A lysine on a loop of the target, the uncharacterized protein C21B10.02 from Schizosaccharomyces pombe, met both chains of the antibody Fv varied here. Every binding effect and structure below was computed, and none was measured.

Target sequence: MSDEAYAAFLETANKPVPSYSGDSSQLPSKWLRSSKNMLEDPSFKTLAGKVKDEYFVSESDEKFHPICIDNIPDEFEEIDAKTFDPHQKYKKVIHAIEQSSGSKDIHYFSYEESSTKTVYYVLAHLNDNKWFGVATVGIYT

Starting Fv: VH: QVQLQESGAGLVKPSETLSLTCGVAGGSISFNFWSWIRQPPGKGLEWIGEISFIGITYYNPSLKSRVTISVDTSKSQFSLKLSSVTAADTAVYYCARIGADDGSGFKFDYWGQGTLVTVSS VL: DIQMTQSPSILSASVGDRVTITCRASQSINGELAWYQQKPGKAPTLVIYDATKLASGVPSRFSGTESGTEFTLTISSLQPDDFATYYCQQSYSDVLTFGQGTKLEIK

Structure prediction before any mutation:
């Protein structure tokens, strides 16, 4: 993802999540720290740099996108690590979240956007009750 | 080049509190975990606990009731307090950085020189 | 807690020998295993991380392997500088644990 595309993702991520399939980069603004300031946040920069070459592999390879939210939405389903990563392929991403956030309290969530698209969230729970980590997309047909 | 240095009293009386400080030089305290490890004379290494740069702590369950680790990012320091000490707490105490660079697992990549703390009347 | 069990406790060897030290984890640790070398009166120093990767500045005669929950540290041709105590350590759990150590002594 180019710097311009990443910046566009962050601006889109502050908008309410549409209840339609089509734009997996749009995330509800209520659980994202968004704006151009996110690109300059040291924790986001560190995480983005560490995961820039990592991909979630499903029927499509998808990037991991840094996010920060204040509350876990009721629409999210908490899943266990084996559901997200049954073959333990993403330990580099987990360590990146832990080191950039300063928390090892990692939780996994899914949100079924459609029958073919699931958004996954891998989030560290912070001591100020914020959640910091990454979002990615699984494609299943 | 990160350098770590332990400081504090080398002699502590039984039932009192052992208190050590680790100074961190040559690098940022941010984006790392900071750990205390001890080694009784002639014995193996025992992890005491760690603290993240934002103050989240993880403790060895066998010591958790007596241990407090804190961090002061403005001074580039982190500290250990171990309460109610006995002769069994006599050991060389090390501070160390634990980090995960370039997608690696966590490892203790920088250690202080260690300081002997003796618990004696 | 994840228990790390090293063997042997003491290993006597001569310069030039190939030596192997074993560490067994009580459960899967997904390769999150490090090896440290400690000489008397000194702090430990990192030798191997992620089970198999050499730390910066460590000679190529050192190597690590992983098979399930069993990990090894091998020195292919022992040098005088290698006589020390070796510890394994897992970082898979939030509660970090060391093996009990293996002392490598001159024969």
């Amino acid at each position: 993802m180019s710097d311009e595309a990443y910046a566009a993702f962050l601006e889109t991520a502050n908008k309410p999540v549409p209840s339609y399939s089509g734009d997996s980069s749009q995330l509800p603004s209520k659980w994202l720290r968004s704006s151009k300031n996110m690109l300059e946040d040291p924790s986001f920069k560190t995480l983005a740099g560490k995961v820039k070459d990592e991909y979630f592999v499903s029927e499509s390879d998808e990037k991991f996108h840094p996010i920060c939210i204040d509350n876990i939405p009721d629409e999210f389903e908490e899943i266990d690590a084996k559901t997200f990563d049954p073959h333990q392929k993403y330990k580099k991403v987990i360590h990146a979240i832990e080191q950039s956030s300063g928390s090892k309290d990692i939780h996994y969530f899914s949100y079924e956007e459609s029958s073919t698209k699931t958004v996954y969230y891998v989030l560290a729970h912070l001591n100020d009750n914020k959640w910091f980590g990454v979002a990615t997309v699984g494609i299943y047909t | 080049q990160v350098q770590l240095q332990e400081s504090g009293a080398g002699l502590v009386k039984p039932s009192e509190t052992l208190s050590l400080t680790c100074g961190v030089a040559g690098g940022s305290i941010s984006f790392n975990f900071w750990s205390w490890i001890r080694q009784p004379p002639g014995k193996g290494l025992e992890w005491i606990g760690e603290i993240s740069f934002i103050g989240i702590t993880y403790y060895n369950p066998s010591l958790k009731s007596r241990v407090t680790i804190s961090v002061d990012t403005s001074k580039s320091q982190f500290s250990l307090k171990l309460s109610s000490v006995t002769a069994a707490d006599t050991a060389v105490y090390y501070c160390a950085r634990i980090g995960a660079d370039d997608g690696s697992g966590f490892k203790f990549d920088y250690w202080g020189q260690g300081t002997l703390v003796t618990v004696s009347s | 807690d994840i228990q790390m069990t090293q063997s042997p406790s003491i290993l006597s060897a001569s310069v030039g020998d190939r030596v192997t030290i074993t560490c067994r984890a009580s459960q899967s640790i997904n390769g999150e295993l490090a090896w440290y070398q400690q000489k008397p009166g000194k702090a430990p120093t990192l030798v191997i991380y992620d089970a198999t990767k050499l730390a910066s500045g460590v000679p190529s005669r050192f190597s690590g392997t992983e098979s399930g929950t069993e990990f090894t540290l091998t020195i292919s041709s022992l040098q005088p500088d290698d006589f020390a105590t070796y510890y394994c350590q897992q970082s898979y759990s939030d509660v970090l644990t060391f093996g009990q150590g293996t002392k490598l002594e001159i024969k």

Binder residues are marked HC (heavy chain) or LC (light chain), and unmarked residues belong to the target. Numbering runs sequentially along each chain. At the start, CDR-H2 lay along the loop carrying that lysine, Lys104, while CDR-H1, CDR-H3 and CDR-L1 reached the neighboring helices. Each step was made on the incumbent, the best design so far, and compared with it.

Step 1 replaced HC Glu50 with Gln, and once this variant was modelled, the binder was predicted to hold the target far more loosely. The glutamate had formed a salt bridge with Lys104, and without it no reliable pose emerged. Glutamine is similar in size but neutral, which suggested that the charge mattered. The start remained the incumbent.

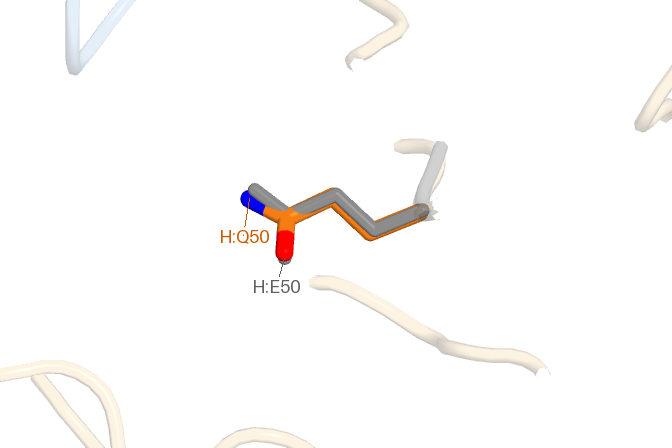
HC Glu50 to Gln, with the old binder laid onto the new pose, the old side chain gray, the new one orange, and no target residue (blue in other close-ups) near enough to draw. Only one of the repeated predictions is pictured each time, with dashes for its possible hydrogen bonds; the text counts only contacts that most of the models share.

In step 2, our model suggested that HC Ile54 to Gln left recognition of the target about the same. Isoleucine had rested against Gly102 and hydrogen-bonded through its backbone to Asn127. Glutamine bonded to the Ser101 backbone instead, apparently an even trade, and was not kept.

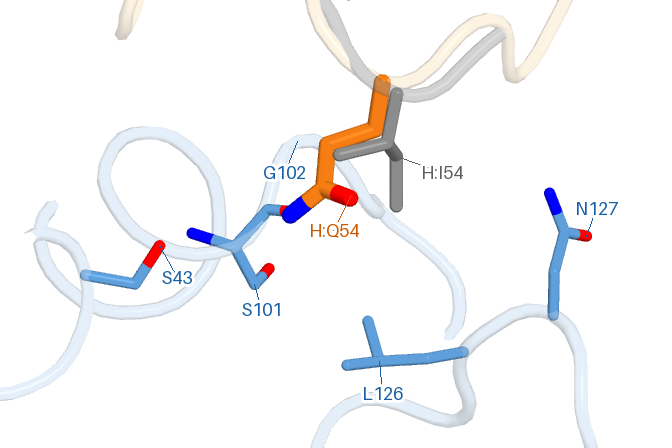
HC Ile54 to Gln, near Ser101, Gly102 and Asn127.

When the binder took on HC Phe31 to Leu, HC Ile54 to Phe and LC Gly31 to Asp in step 3, its predicted engagement was severely impaired. Both HC positions had touched the target, whereas LC Gly31 had no steady contact. The variant could not be placed with confidence, and no single replacement could be blamed. All were dropped.

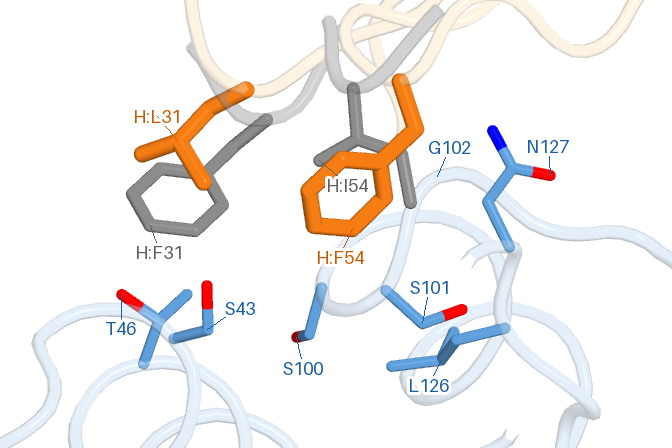
HC Ile54 to Phe and HC Phe31 to Leu, with Ser43, Ser100, Gly102 and Asn127.

Step 4 was HC Phe31 to Gly, which, put simply, was predicted to make the binder stick more tightly. Glycine gave up the ring's packing against Pro42, Ser43 and Ser100 but kept the backbone hydrogen bond to Gln99, while HC Phe33 gained contact with Glu98. The ring seemed dispensable, though the contacts did not clearly explain a gain. This variant became the incumbent.

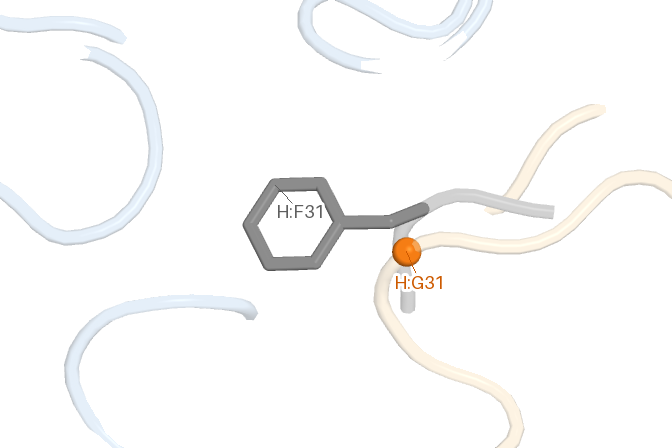
HC Phe31 to Gly, with the old binder laid onto the new pose.

Once HC Asp102 to Gln was introduced in step 5, computed binding was much looser. The aspartate had only grazed Lys50, and glutamine made no steady contact. Losing negative charge near a lysine may have hurt, but HC Asp101 gained a salt bridge to that same lysine, so the size of the loss went unexplained. The aspartate stayed.

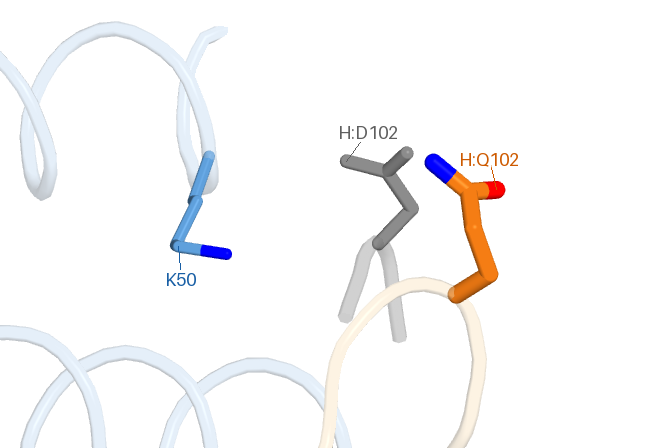
HC Asp102 to Gln, beside Lys50.

For step 6, the model suggested that HC Ser104 to His hindered recognition. Both side chains merely brushed His95, and LC Glu32 gained contact with Lys91. Nothing in those contacts accounted for the decline, and the incumbent stood.

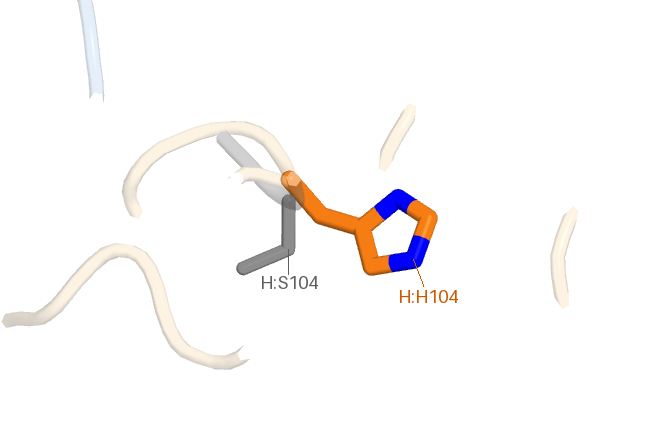
HC Ser104 to His, with no target residue close enough to draw.

With HC Phe53 to Asn in step 7, engagement was expected to be greatly impaired. The CDR-H2 ring had lain against Ser101 and Gly102, small residues that leave the backbone accessible to a flat side chain. The shorter, polar amide yielded no dependable pose and was discarded.

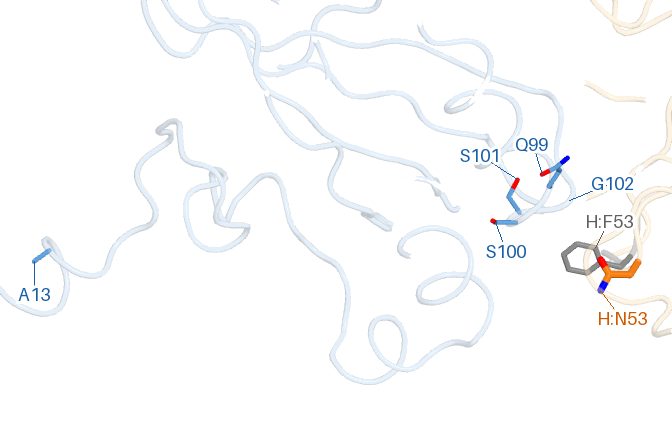
HC Phe53 to Asn, with Ala13 and the stretch from Gln99 to Gly102.

In step 8, HC Phe53 to Ala made the modelled binder stick far less tightly. The pose was again uncertain. Since a small nonpolar residue did no better than a polar one, the ring's broad surface was probably what counted, and it was retained.

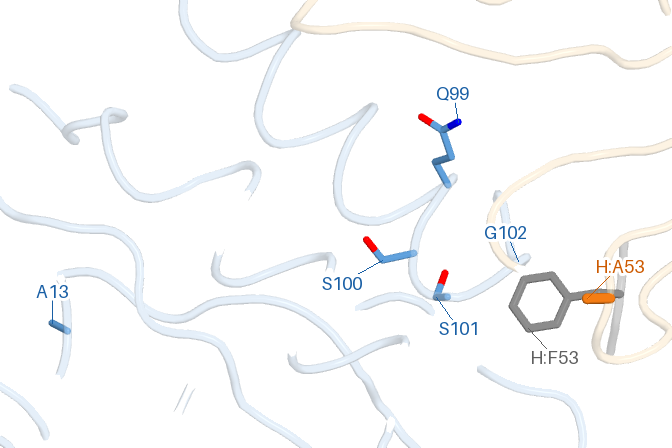
HC Phe53 to Ala, with Ala13 and the stretch from Gln99 to Gly102.

Once step 9 brought in HC Ala100 to Val, predicted binding became far looser. This CDR-H3 position exchanged its backbone hydrogen bond to Gln99 for packing against it. Other CDR-H3 backbone bonds formed, but HC Gly31 lost its bond to Gln99 and LC Asn30 its bond to Gln88. The added bulk seemed to shift the fit, and alanine stayed.

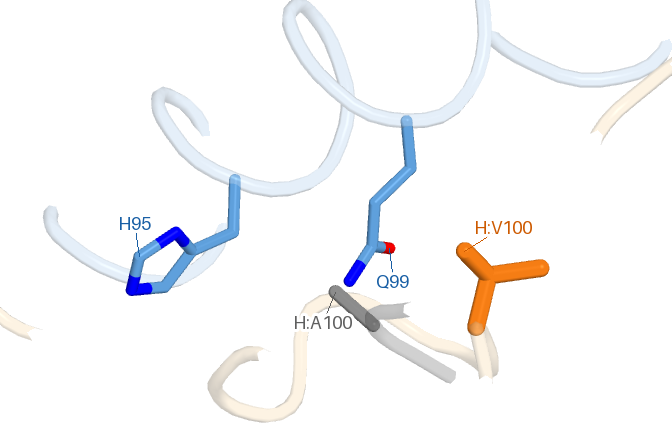
HC Ala100 to Val, near His95 and Gln99.

Our model suggested that step 10, HC Phe106 to Asn, strongly hindered recognition. The ring had packed against Glu98 and Lys104, which asparagine scarcely reached, and LC Glu32 lost its hydrogen bond to His95. Those charged target residues have hydrocarbon stems, which likely suited an aromatic neighbor. The replacement was rejected.

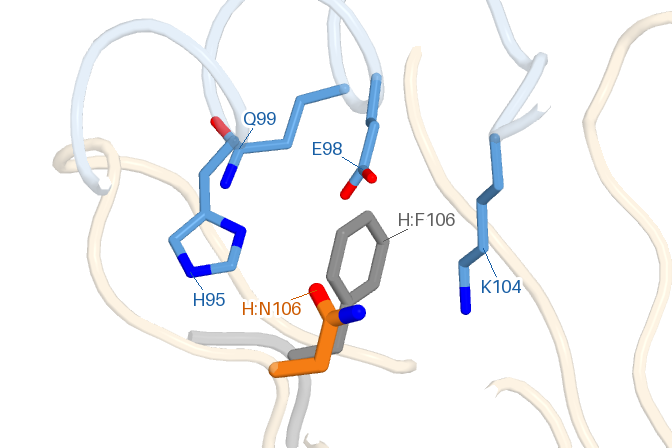
HC Phe106 to Asn, among His95, Glu98, Gln99 and Lys104.

When the binder took on HC Gly99 to Glu in step 11, its computed engagement was badly impaired. Glycine had sat just within reach of Gln99, and the variant had no trustworthy pose. There may have been no room for a charged side chain, or the loop may have needed glycine's flexibility. The incumbent was unchanged.

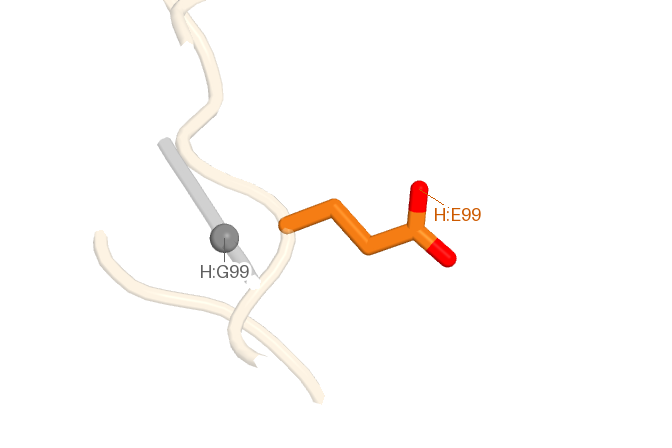
HC Gly99 to Glu, with the old binder laid onto the new pose.

Step 12 combined HC Gly31 to Phe, HC Asn32 to Tyr and HC Ile54 to Arg, and the binder was predicted to stick more tightly. The restored ring covered Pro42, Ser43, Thr46 and Ser100, while HC Tyr32, like the asparagine before it, only skimmed Gln99. HC Arg54 traded isoleucine's contacts for a salt bridge with Asp41, hydrogen bonds to Ser43 and the Ser101 backbone, and packing against Leu126. Arginine's long stem and polar tip suit such mixed surroundings, but the credit belonged to the set, which became the incumbent.

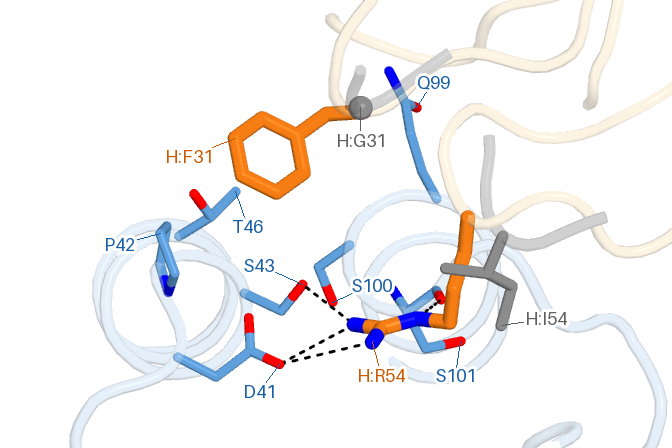
HC Ile54 to Arg and HC Gly31 to Phe, with Asp41, Pro42, Ser43, Thr46 and Ser101.

Once HC Phe31 to Gly, HC Tyr58 to Asn and LC Asn30 to Asp were combined in step 13, predicted binding was much as before. HC Gly31 kept only the backbone bond to Gln99, HC Asn58 barely reached Lys104, and LC Asp30 exchanged a hydrogen bond with Gln88 for a salt bridge with Lys91. Gains and losses may have cancelled, or each may have been small. None was carried forward.

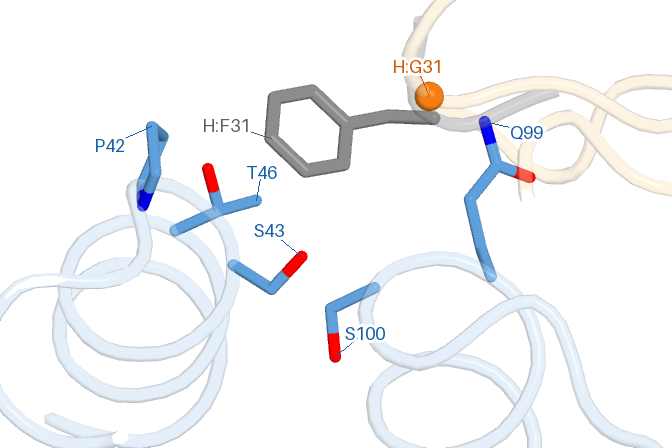
HC Phe31 to Gly, with Pro42, Ser43, Thr46, Gln99 and Ser100.

In step 14, the model suggested that HC Tyr58 to Asn alone hardly affected recognition. Tyrosine's packing against Lys104 and its hydrogen bond to that residue's backbone were lost, as was the bridge from HC Arg54 to Asp41. These contacts thus appeared expendable, although the incumbent kept its tyrosine.

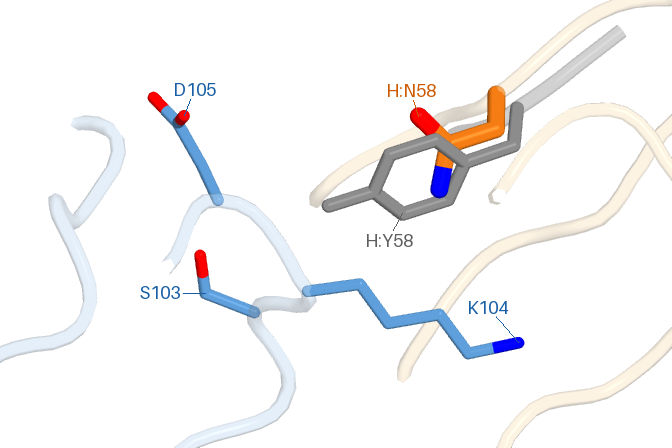
HC Tyr58 to Asn, beside Ser103, Lys104 and Asp105.

With HC Phe31 to Leu, HC Phe33 to Trp and HC Ile56 to Leu in step 15, engagement was predicted to be impaired. HC Leu31 held Pro42 and Ser43 but lost Thr46, Ser100 and the bond to Gln99. HC Trp33 added a hydrogen bond to the Glu98 backbone, and HC Leu56 kept isoleucine's partners. HC Ala100 and HC Asp101 also lost bonds to Gln99, a possible cause that could not be traced to one replacement. The set was dropped.

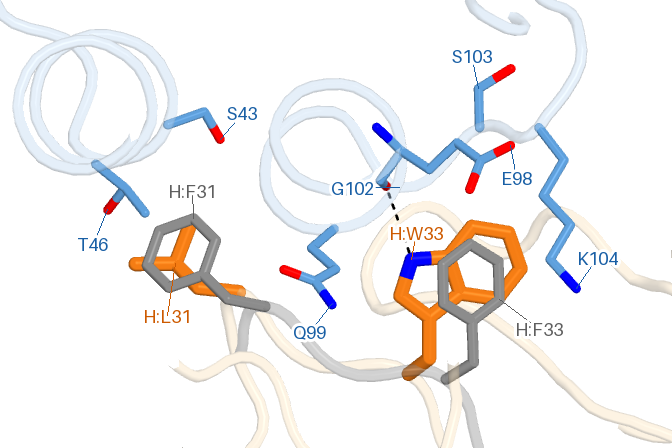
HC Phe33 to Trp and HC Phe31 to Leu, with Ser43, Glu98, Gln99 and Lys104.

Put simply, HC Ala100 to Gln in step 16 made the modelled binder stick less tightly. Its backbone bonded to Lys50 in place of Gln99, against which it now packed, and HC Phe31 lost its contacts with Ser43 and Thr46 and its bond to Gln99. As with valine, a larger residue appeared to unsettle CDR-H1, and it was not kept.

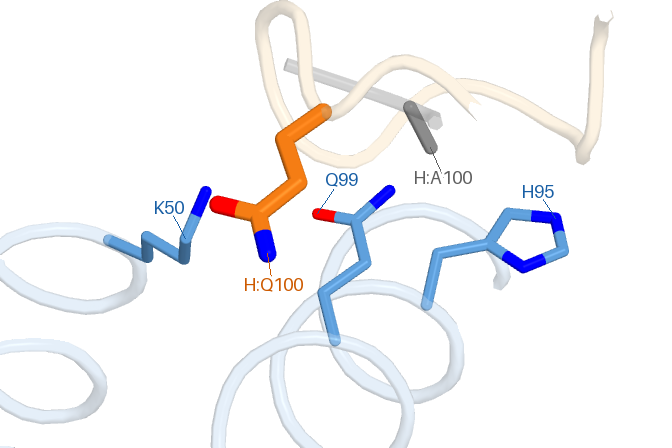
HC Ala100 to Gln, near Lys50, His95 and Gln99.

Once HC Ile98 to Asn was made in step 17, the binder was predicted to bind more tightly. Isoleucine had no steady target contact, and asparagine only brushed Lys104, while HC Arg54 lost its salt bridge and LC Asn30 its bond to Gln88. The contacts did not explain the gain, which might have reflected the shape of CDR-H3. This variant became the incumbent.

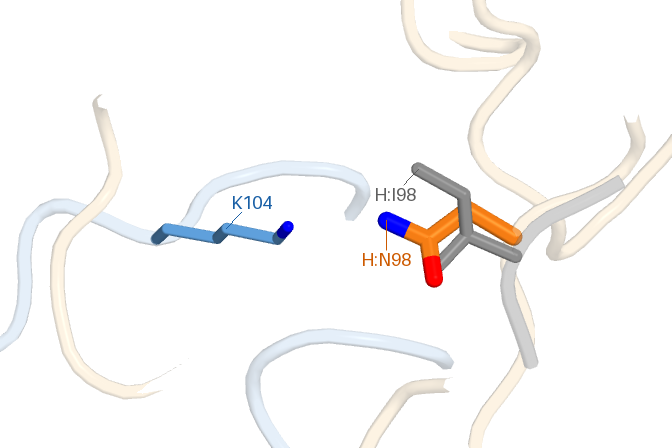
HC Ile98 to Asn, near Lys104.

For step 18, our model suggested that HC Phe33 to Tyr slightly enhanced recognition. The ring still lay against Gly102 and Lys104, now also touched Glu98, and gained hydrogen bonds to the backbones of Glu98 and Ser103. The hydroxyl plausibly satisfied those polar groups with little extra bulk. The replacement joined the incumbent.

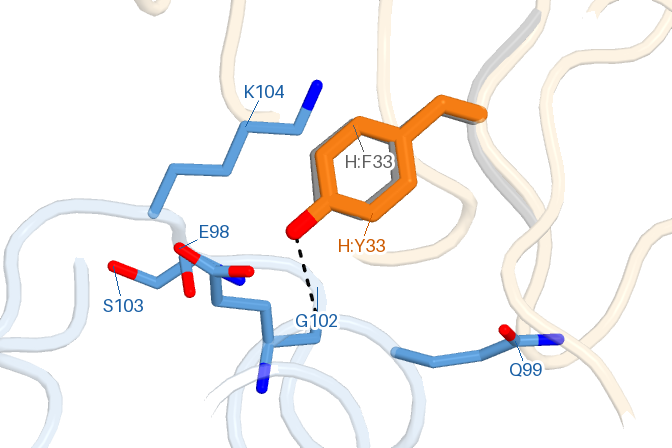
HC Phe33 to Tyr, with Glu98, Gly102, Ser103 and Lys104.

When the binder took on HC Ala100 to Lys in step 19, its expected engagement was impaired. Lysine kept the backbone bond to Gln99 but lost alanine's packing there, and both HC Phe31 and HC Asp101 lost hydrogen bonds to that residue. Size again seemed the likely difficulty, and alanine stayed.

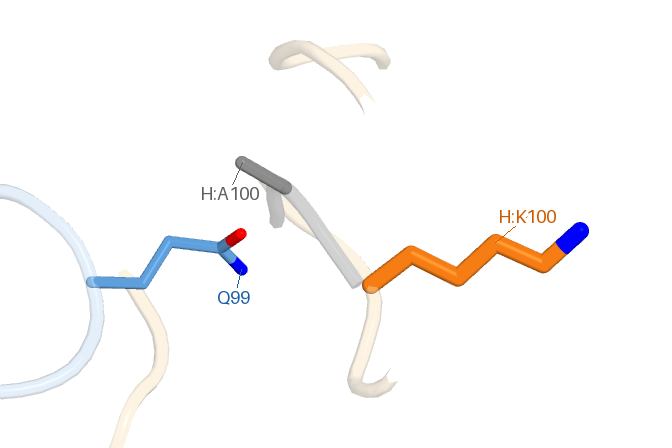
HC Ala100 to Lys beside Gln99, with the old binder laid onto the new pose.

The best design overall came from step 18 and was predicted to bind far better than the start. It carried HC Asn32 to Tyr, HC Phe33 to Tyr, HC Ile54 to Arg and HC Ile98 to Asn, and its interface was modelled with confidence.

Final Fv: VH: QVQLQESGAGLVKPSETLSLTCGVAGGSISFYYWSWIRQPPGKGLEWIGEISFRGITYYNPSLKSRVTISVDTSKSQFSLKLSSVTAADTAVYYCARNGADDGSGFKFDYWGQGTLVTVSS VL: DIQMTQSPSILSASVGDRVTITCRASQSINGELAWYQQKPGKAPTLVIYDATKLASGVPSRFSGTESGTEFTLTISSLQPDDFATYYCQQSYSDVLTFGQGTKLEIK

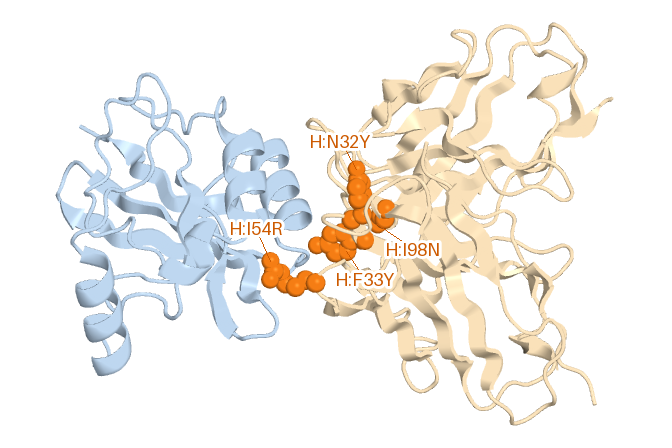
The whole final complex, with the target pale blue, the binder pale orange and side chains that differ from the start as orange spheres.

The predictions favored a binder that gripped the target from Glu98 to Lys104, mainly through the heavy chain. They called for a negative charge at HC Glu50 facing Lys104, a broad ring at HC Phe53 over Ser100 to Gly102, and another at HC Phe106 against His95, Glu98 and Lys104. HC Tyr33 offered a slight advantage over phenylalanine, and HC Asn98 was preferred to isoleucine. HC Arg54 and HC Tyr32 were favored only as part of a combination. HC Phe31 could give way to glycine, and HC Tyr58 to asparagine, despite their packing. LC Asn30 and LC Glu32 supplied polar contacts to Gln88, Lys91 and His95, but neither was varied alone.

Near Gln99, the predictions favored keeping HC Gly99 and HC Ala100 small and preserving the hydrogen bonds from CDR-H1 and CDR-H3. The changes to avoid were adding bulk there, neutralizing HC Glu50 or HC Asp102, removing the rings of HC Phe53 or HC Phe106, and replacing HC Ser104 with histidine.